The target was a cysteine-rich CPCC domain-containing protein from Streptomyces.

Target sequence: MSVDDKTETACRICGYDDGEAVFDEYGVPKYVICPCCYNESGIGDDNVSQVRELRGYWVASGAQWHDPKFRSADWDLLTQLANIPPEWR

Starting nanobody, numbered sequentially along the chain: QVQLQESGGGLVQPGGSLRLSCAASGFTFSDYIMSWVRQAPGEGREWVSSINPFPGFTYYADSVKGRFTIARDNVKNTLYLLMDSLKSDDTAVYYCARRDGYRGPYSWGQGTQVTVSS

The predicted pose of the binder on its target:
Amino acid sequence: MSVDDKTETACRICGYDDGEAVFDEYGVPKYVICPCCYNESGIGDDNVSQVRELRGYWVASGAQWHDPKFRSADWDLLTQLANIPPEWR
Amino acid sequence: QVQLQESGGGLVQPGGSLRLSCAASGFTFSDYIMSWVRQAPGEGREWVSSINPFPGFTYYADSVKGRFTIARDNVKNTLYLLMDSLKSDDTAVYYCARRDGYRGPYSWGQGTQVTVSS
């Protein structure tokens, strides 16, 4: 996949990425709920300050998975956070 | 089975206020993000507001910020939308909505009509 494609597949809050779009190439949200942090793409994640507030709350609460069935056996918080697009860090 | 019943719509003058309610059943209401979505005549559905289950963060479309307030009562399984300073552009059918799964469509009720006209 080309990184110059504007399609976003990583959750802006926690970096969860299943390869499916959360925002399309035009920046239109898909309104997808992240099974990790429970954020819905397009809701509360179009402002960096708000994104950082939501991430801070999620991490400070223990970086819990809303649905642990989606967590891989080798899941690592720091590895997942690295998926966050730079502009949303 | 998810059931959502909206009420509280009506005809009001510009500058007026309304409170919409949504009675929810068939799921653990307190565990879900709940949303208000509206549809004006001849237009697609527009997201209005959402409230998280915990800790209860609220989100608003720019067009309604400062005028609308979303609230939930997890004891009564009821979602509210308090609408102040209503404008003609707010005329729409308002739907209470919950997403099915993570990528599924919204489940919603029959809607309640809000008409803002002098």

All structures and outcomes here were computed rather than measured, so real binding may differ.

The first variant, Asp31Arg in the binder's CDR1 loop, was predicted to strengthen binding. The original aspartate had only grazed the target's Tyr38 and His66. Arginine lay against His66 and hydrogen-bonded to its backbone, probably helped by a longer side chain that can donate hydrogen bonds. Elsewhere, the binder's Tyr59 lost contact with target Leu54, but the variant still came out ahead and became the baseline.

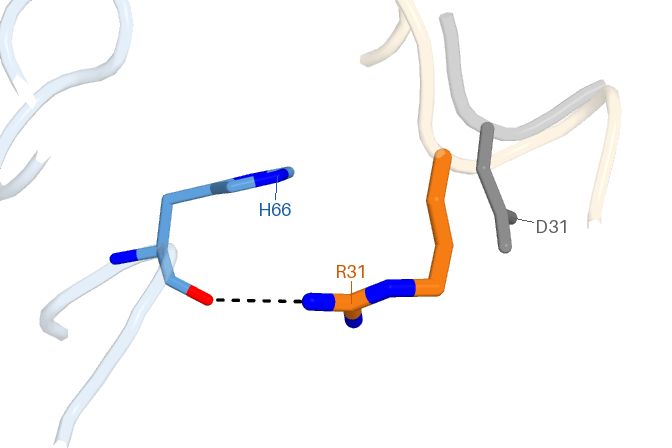
Asp31Arg beside target His66, with the old side chain in gray, the new one in orange and the target in blue. Throughout, dashed lines are the polar contacts of just the one model drawn; the description keeps to bonds found in a majority of the models.

Pro53Phe + Phe57Asn, both in CDR2, made the nanobody far less likely to bind, by the model. In the baseline, Pro53 rested on target Tyr38, while Phe57 covered Glu53, Leu54 and Tyr57 on a target helix. The variant could not be placed reliably, so its contacts were unknown. Exchanging a compact, rigid proline for a bulky ring may have distorted the loop, and a small polar asparagine may have covered the helix poorly.

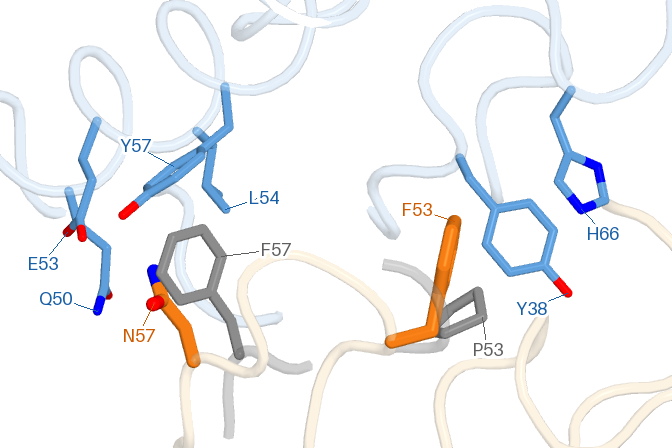
Pro53Phe + Phe57Asn with target Tyr38, Glu53, Leu54 and Tyr57 among the surrounding residues.

With Ser50Asn + Phe54Asn, also in CDR2, predicted binding was much stronger. Ser50 had made only glancing contact with target Ile43, whereas Asn50 hydrogen-bonded to target Glu40. An amide reaches farther than a serine hydroxyl and is a natural partner for a carboxylate. At position 54, a phenylalanine that had brushed target Ser61 gave way to an asparagine with no lasting contact. The new hydrogen bond was a plausible explanation, although this variant could not separate the edits. Both joined Arg31 in the baseline.

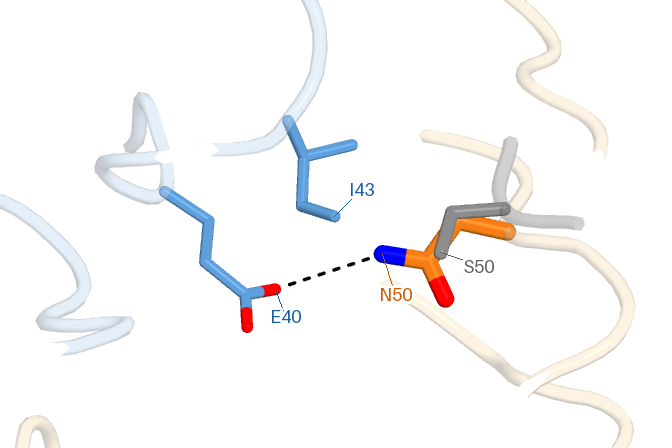
Ser50Asn next to target Glu40 and Ile43.

In CDR1, Arg31Asn + Tyr32Met was expected to hurt badly. Arg31 had held target His66 through packing and backbone hydrogen bonding, but the shorter asparagine hardly reached either His66 or Tyr38. Position 32 stayed at the fringe of target Tyr38 as either tyrosine or methionine. The binder's Arg99 picked up packing against target Tyr31, evidently without making up the difference. Losing the hold on His66 was the most visible change, though removing the ring at position 32 could also have mattered.

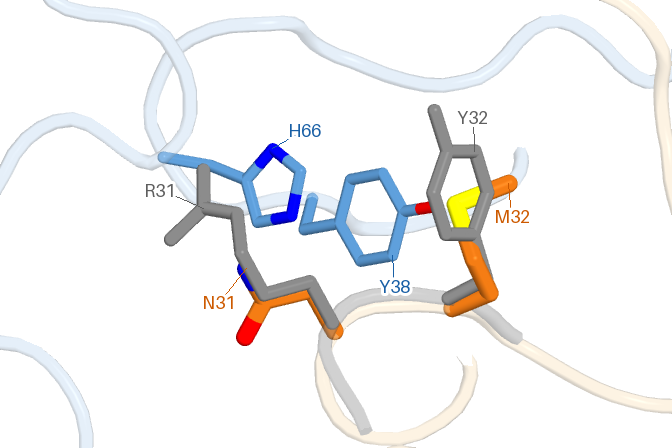
Arg31Asn + Tyr32Met near target Tyr38 and His66.

Arg99Val, a single edit in CDR3, was predicted to weaken binding sharply. The arginine had formed a salt bridge with target Glu40, hydrogen-bonded to the backbone of target Tyr31 and leaned on target Ile33. Valine kept the Ile33 contact and made a backbone hydrogen bond to target Tyr38, but its short, uncharged side chain had nothing to offer Glu40.

The effects spread, too. The binder's Tyr102 lost its packing and backbone pairing with target Ile33, and binder Arg31 lost a hydrogen bond to the His66 backbone. New hydrogen bonds elsewhere, including one from binder Tyr106 to Glu40, did not compensate. Arg99 therefore seemed both to match the target's charge and to hold other contacts in place.

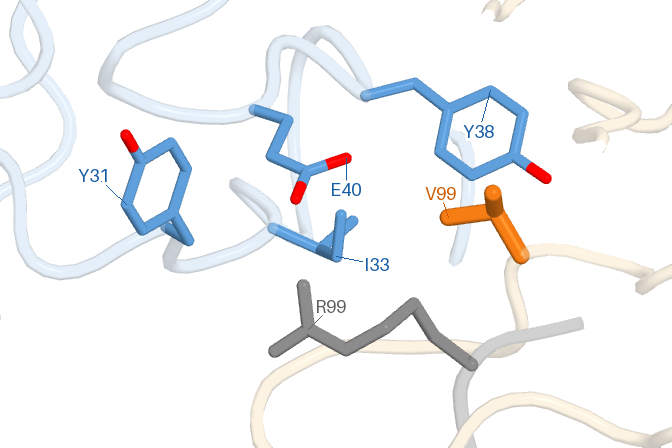
Arg99Val with target Tyr31, Ile33, Tyr38 and Glu40.

Tyr32Asn + Tyr59Asp, spanning CDR1 and CDR2, was predicted to be very harmful. Tyr32 had been marginal at target Tyr38, while Tyr59 had lain across Ile43 and Gly44 in a target loop. No dependable arrangement of the complex emerged. A short, charged aspartate would be a poor substitute for a ring covering that largely nonpolar patch, but either edit could have contributed.

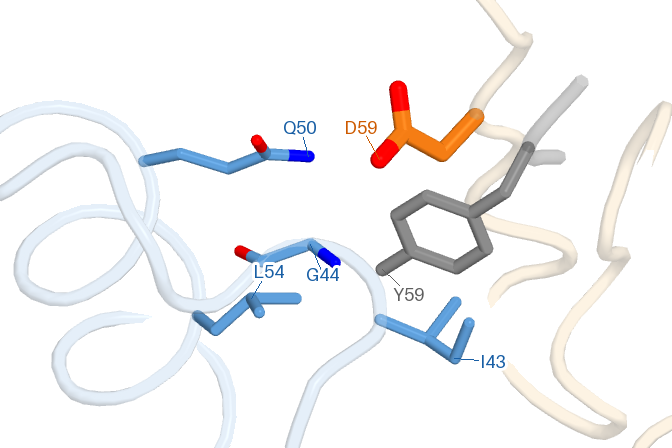
Tyr59Asp alongside target Ile43, Gly44, Gln50 and Leu54.

Predicted binding was weaker with Asn50Val in CDR2. Valine traded the asparagine's hydrogen bond to target Glu40 for packing against target Ile43, and the salt bridge from binder Arg99 to Glu40 disappeared as well. There were gains elsewhere: binder Trp47 met target Tyr31, binder Arg103 bonded to the backbone of target Glu20, and binder Tyr106 bonded to Glu40. These fell short of offsetting the losses. Because the edit stood alone, it suggested that a polar partner for Glu40 was worth more at position 50 than extra hydrophobic contact.

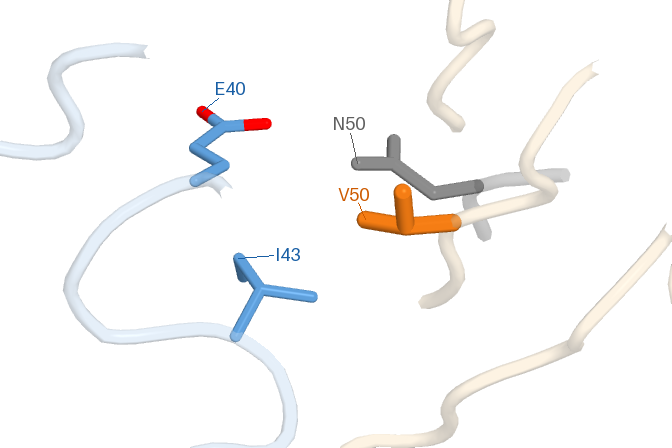
Asn50Val beside target Glu40 and Ile43.

Tyr32Phe in CDR1 was predicted to be harmless, with no clear benefit either. Phenylalanine kept the aromatic ring, dropped the hydroxyl and skimmed target Tyr38 just as tyrosine had. The hydroxyl apparently did little at this edge of the interface. The baseline kept Tyr32.

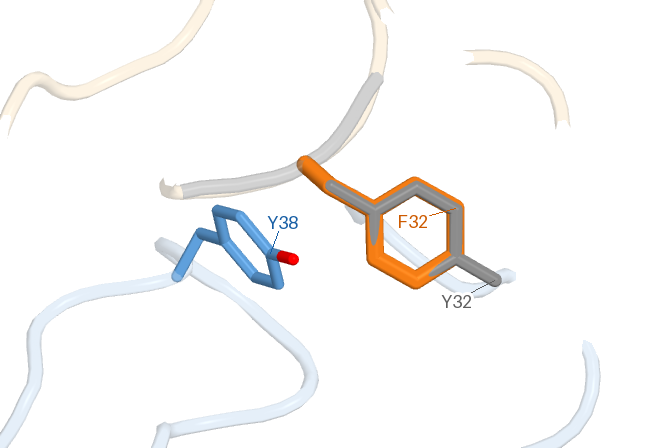
Tyr32Phe near target Tyr38.

By the model, Ile33Leu + Tyr102Phe left the nanobody much less likely to bind. In CDR1, leucine still sat against target Tyr38, as isoleucine had. In CDR3, Phe102 preserved the backbone pairing with target Ile33 and the packing against target Ile33, Pro35, Tyr38, Asp67 and Phe70. What vanished was the tyrosine's hydrogen bond to Asp67, leaving a nonpolar ring beside an acidic side chain. That loss may have been costly, but leucine also branches differently from isoleucine, and the two effects could not be told apart.

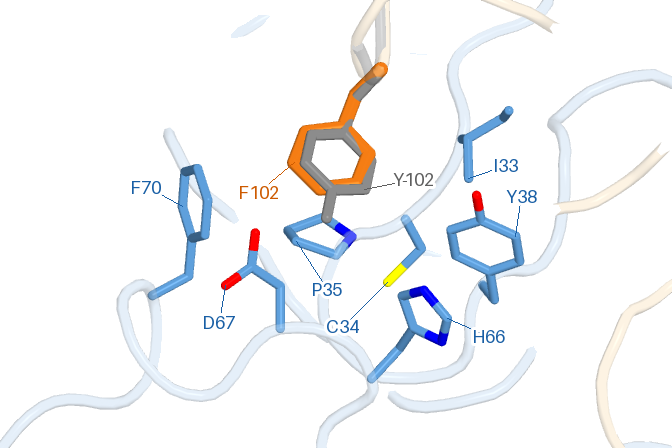
Tyr102Phe among target residues including Ile33, Pro35, Tyr38, Asp67 and Phe70.

Arg31Met + Asn50His, in CDR1 and CDR2, was expected to hurt considerably. Methionine stayed against target His66 but lacked the hydrogen bonding seen with arginine. Histidine pressed against target Glu40 and Ile43 without reproducing the asparagine's hydrogen bond to Glu40. Both positions thus remained in contact while losing their polar interactions, which suggested that filling the space was not enough for at least one of them.

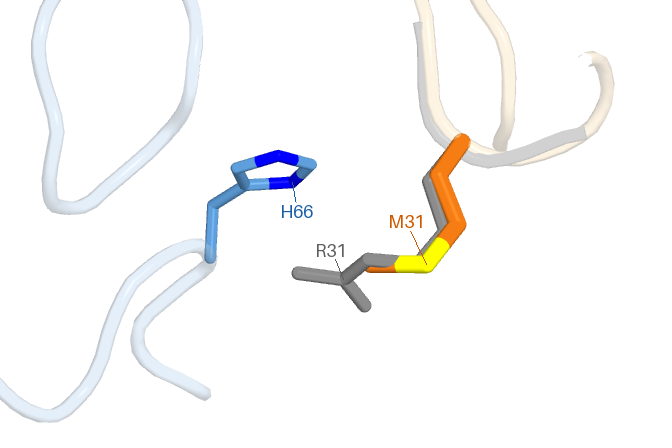
Arg31Met next to target His66.

For Arg31Ser + Tyr59Val, in the same two loops, predicted binding was far weaker. The baseline had used Arg31 to engage target His66 and Tyr59 to cover target Ile43 and Gly44. Both replacements were much shorter and may have failed to reach those surfaces. The modelled complex was too uncertain to confirm this or to show which edit mattered more.

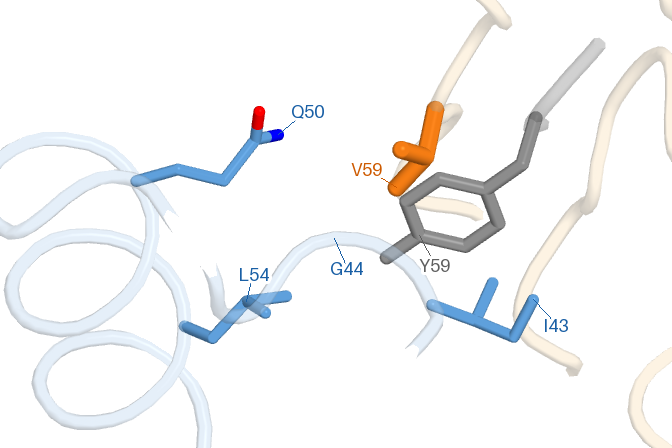
Tyr59Val with target Ile43, Gly44, Gln50 and Leu54.

The CDR3 pair Arg99His + Arg103His was predicted to weaken binding greatly. His99 still touched target Ile33, but it offered Glu40 a hydrogen bond in place of a salt bridge and no longer bonded to the backbone of target Tyr31. Arg103 had formed a salt bridge with target Asp18, hydrogen-bonded to the backbone of target Ala21 and lain along target Glu20 and Val32. His103 retained only the Val32 contact. Histidine is shorter than arginine and mostly uncharged at neutral pH, which probably made it a poor match for this acidic surface.

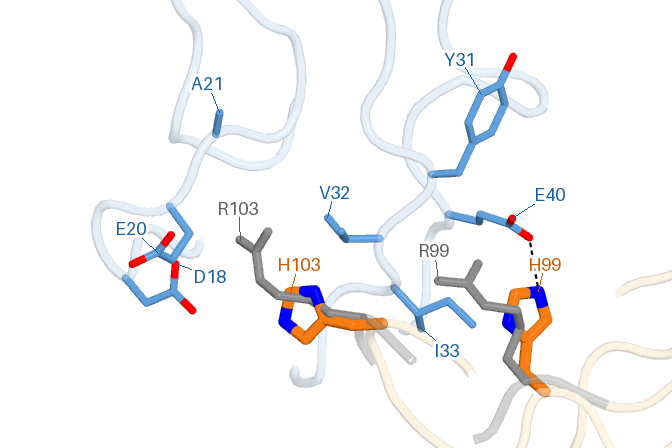
Arg99His + Arg103His with target Asp18, Glu20, Ala21, Tyr31, Val32, Ile33 and Glu40.

Tyr32Phe + Ile33Leu, side by side in CDR1, was predicted to be strongly harmful. Phe32 remained at the margin of target Tyr38. Leu33 kept the isoleucine's packing against that residue and added a backbone hydrogen bond to it, while binder Arg103 gained one to the backbone of target Glu20. These contacts did not explain the result. Since Tyr32Phe alone had made little difference, the comparison pointed to Ile33Leu, at least in this pairing. It also meant that the earlier Ile33Leu + Tyr102Phe result could not simply be blamed on the missing hydroxyl.

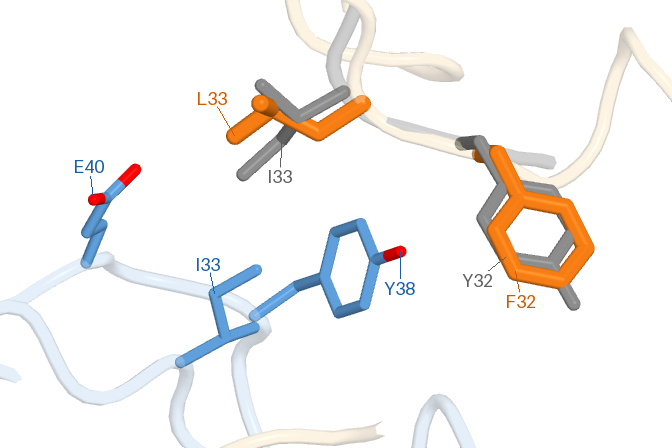
Tyr32Phe + Ile33Leu on the binder, near the target's Ile33, Tyr38 and Glu40.

With Tyr32Trp in CDR1, the nanobody was far less likely to bind, by the model. Tryptophan, like tyrosine, scarcely met target Tyr38, so the contacts offered no explanation. Given that phenylalanine was tolerated, one possibility was that a single ring fitted within the binder's loop while the larger indole disturbed it.

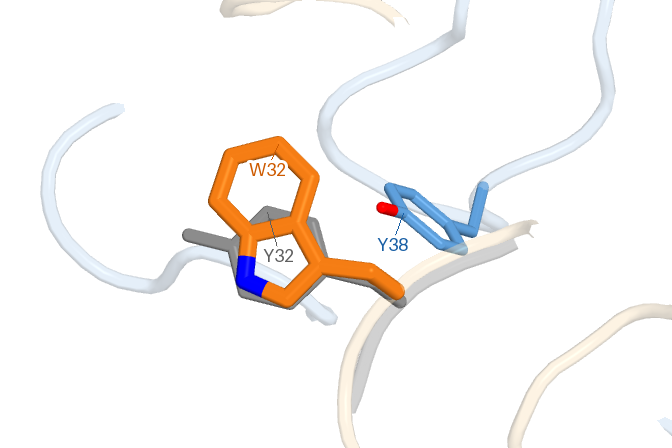
Tyr32Trp beside target Tyr38.

Arg31Asn + Asn50Ser, in CDR1 and CDR2, was expected to hurt a great deal. Asn31 made a backbone hydrogen bond to target Tyr38 but gave up the arginine's interactions with target His66. Serine, the starting residue at position 50, lost the hydrogen bond to target Glu40 and only brushed target Ile43. An added bond from binder Arg103 to the backbone of target Glu20 did not rescue the variant. The result fitted a role for both longer side chains, without revealing each one's share.

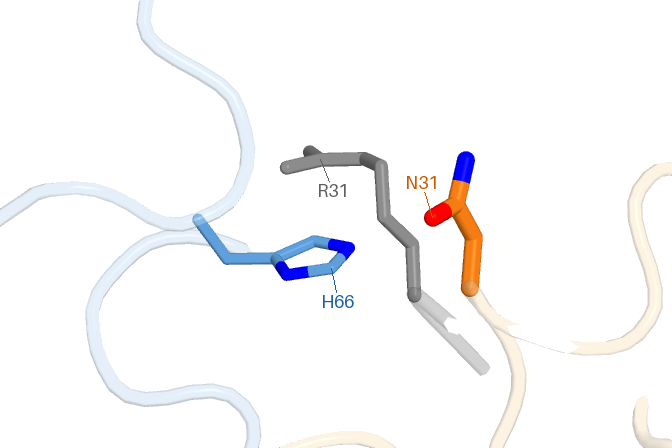
Arg31Asn near target His66.

Tyr59Val + Arg103Tyr, in CDR2 and CDR3, gave much weaker predicted binding. The edits removed the ring that had covered target Ile43 and Gly44, along with the positive charge that had paired with target Asp18. The model found no convincing way to seat this variant on the target, so these explanations rested on the baseline's contacts alone, and either loss could have been responsible.

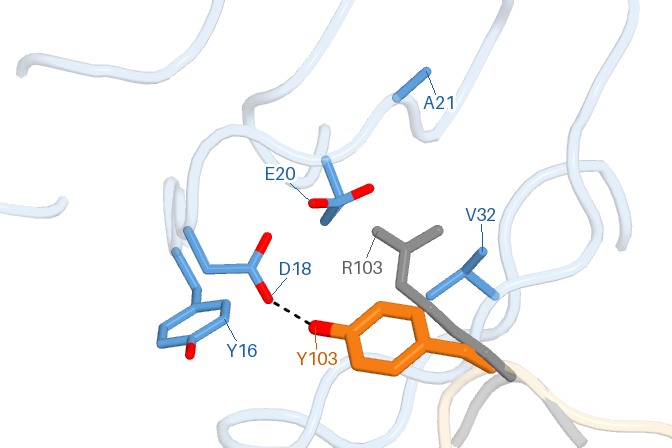
Arg103Tyr with target Tyr16, Asp18, Glu20, Ala21 and Val32.

The best design overall carried Asp31Arg + Ser50Asn + Phe54Asn. It was predicted to bind much more strongly than the starting nanobody, and its interface was modelled with confidence.

Final sequence: QVQLQESGGGLVQPGGSLRLSCAASGFTFSRYIMSWVRQAPGEGREWVSNINPNPGFTYYADSVKGRFTIARDNVKNTLYLLMDSLKSDDTAVYYCARRDGYRGPYSWGQGTQVTVSS

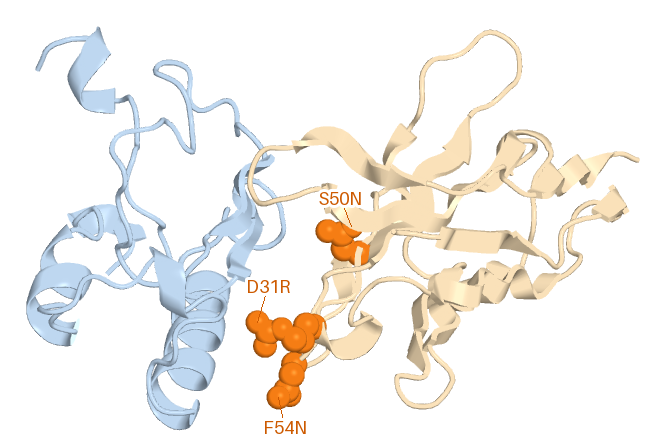
The whole final complex, with the target in pale blue, the binder in pale orange and the side chains of Asp31Arg + Ser50Asn + Phe54Asn as orange spheres.

Taken together, the predictions favored a binder that met this target's acidic residues and exposed backbone with long, positive side chains and well-placed hydrogen bond donors. Binder Arg99 paired with target Glu40, binder Arg103 with target Asp18, and binder Arg31 reached the backbone of target His66. At binder position 50, asparagine supplied another partner for Glu40. Single edits supported the choices at positions 31, 50 and 99, while the case for Arg103 came from its contacts and from paired edits.

Around these polar contacts, the favored design packed rings and hydrophobic side chains against the target. Binder Tyr102 paired with the target's strand at Ile33, nestled against Pro35, Tyr38 and Phe70, and bonded to Asp67. Binder Ile33 and Pro53 rested on target Tyr38, binder Tyr59 and framework Trp47 covered target Ile43, and binder Pro55 and Phe57 met the target helix at Tyr57 and Leu54. Binder position 54 needed no steady contact, and position 32 accepted tyrosine or phenylalanine.

The predictions argued against valine at binder positions 50 and 99, tryptophan at 32 and probably leucine at 33. They also disfavored combinations that shortened or neutralized the interface arginines, or that replaced the aromatic rings at binder positions 57 and 59 with small side chains.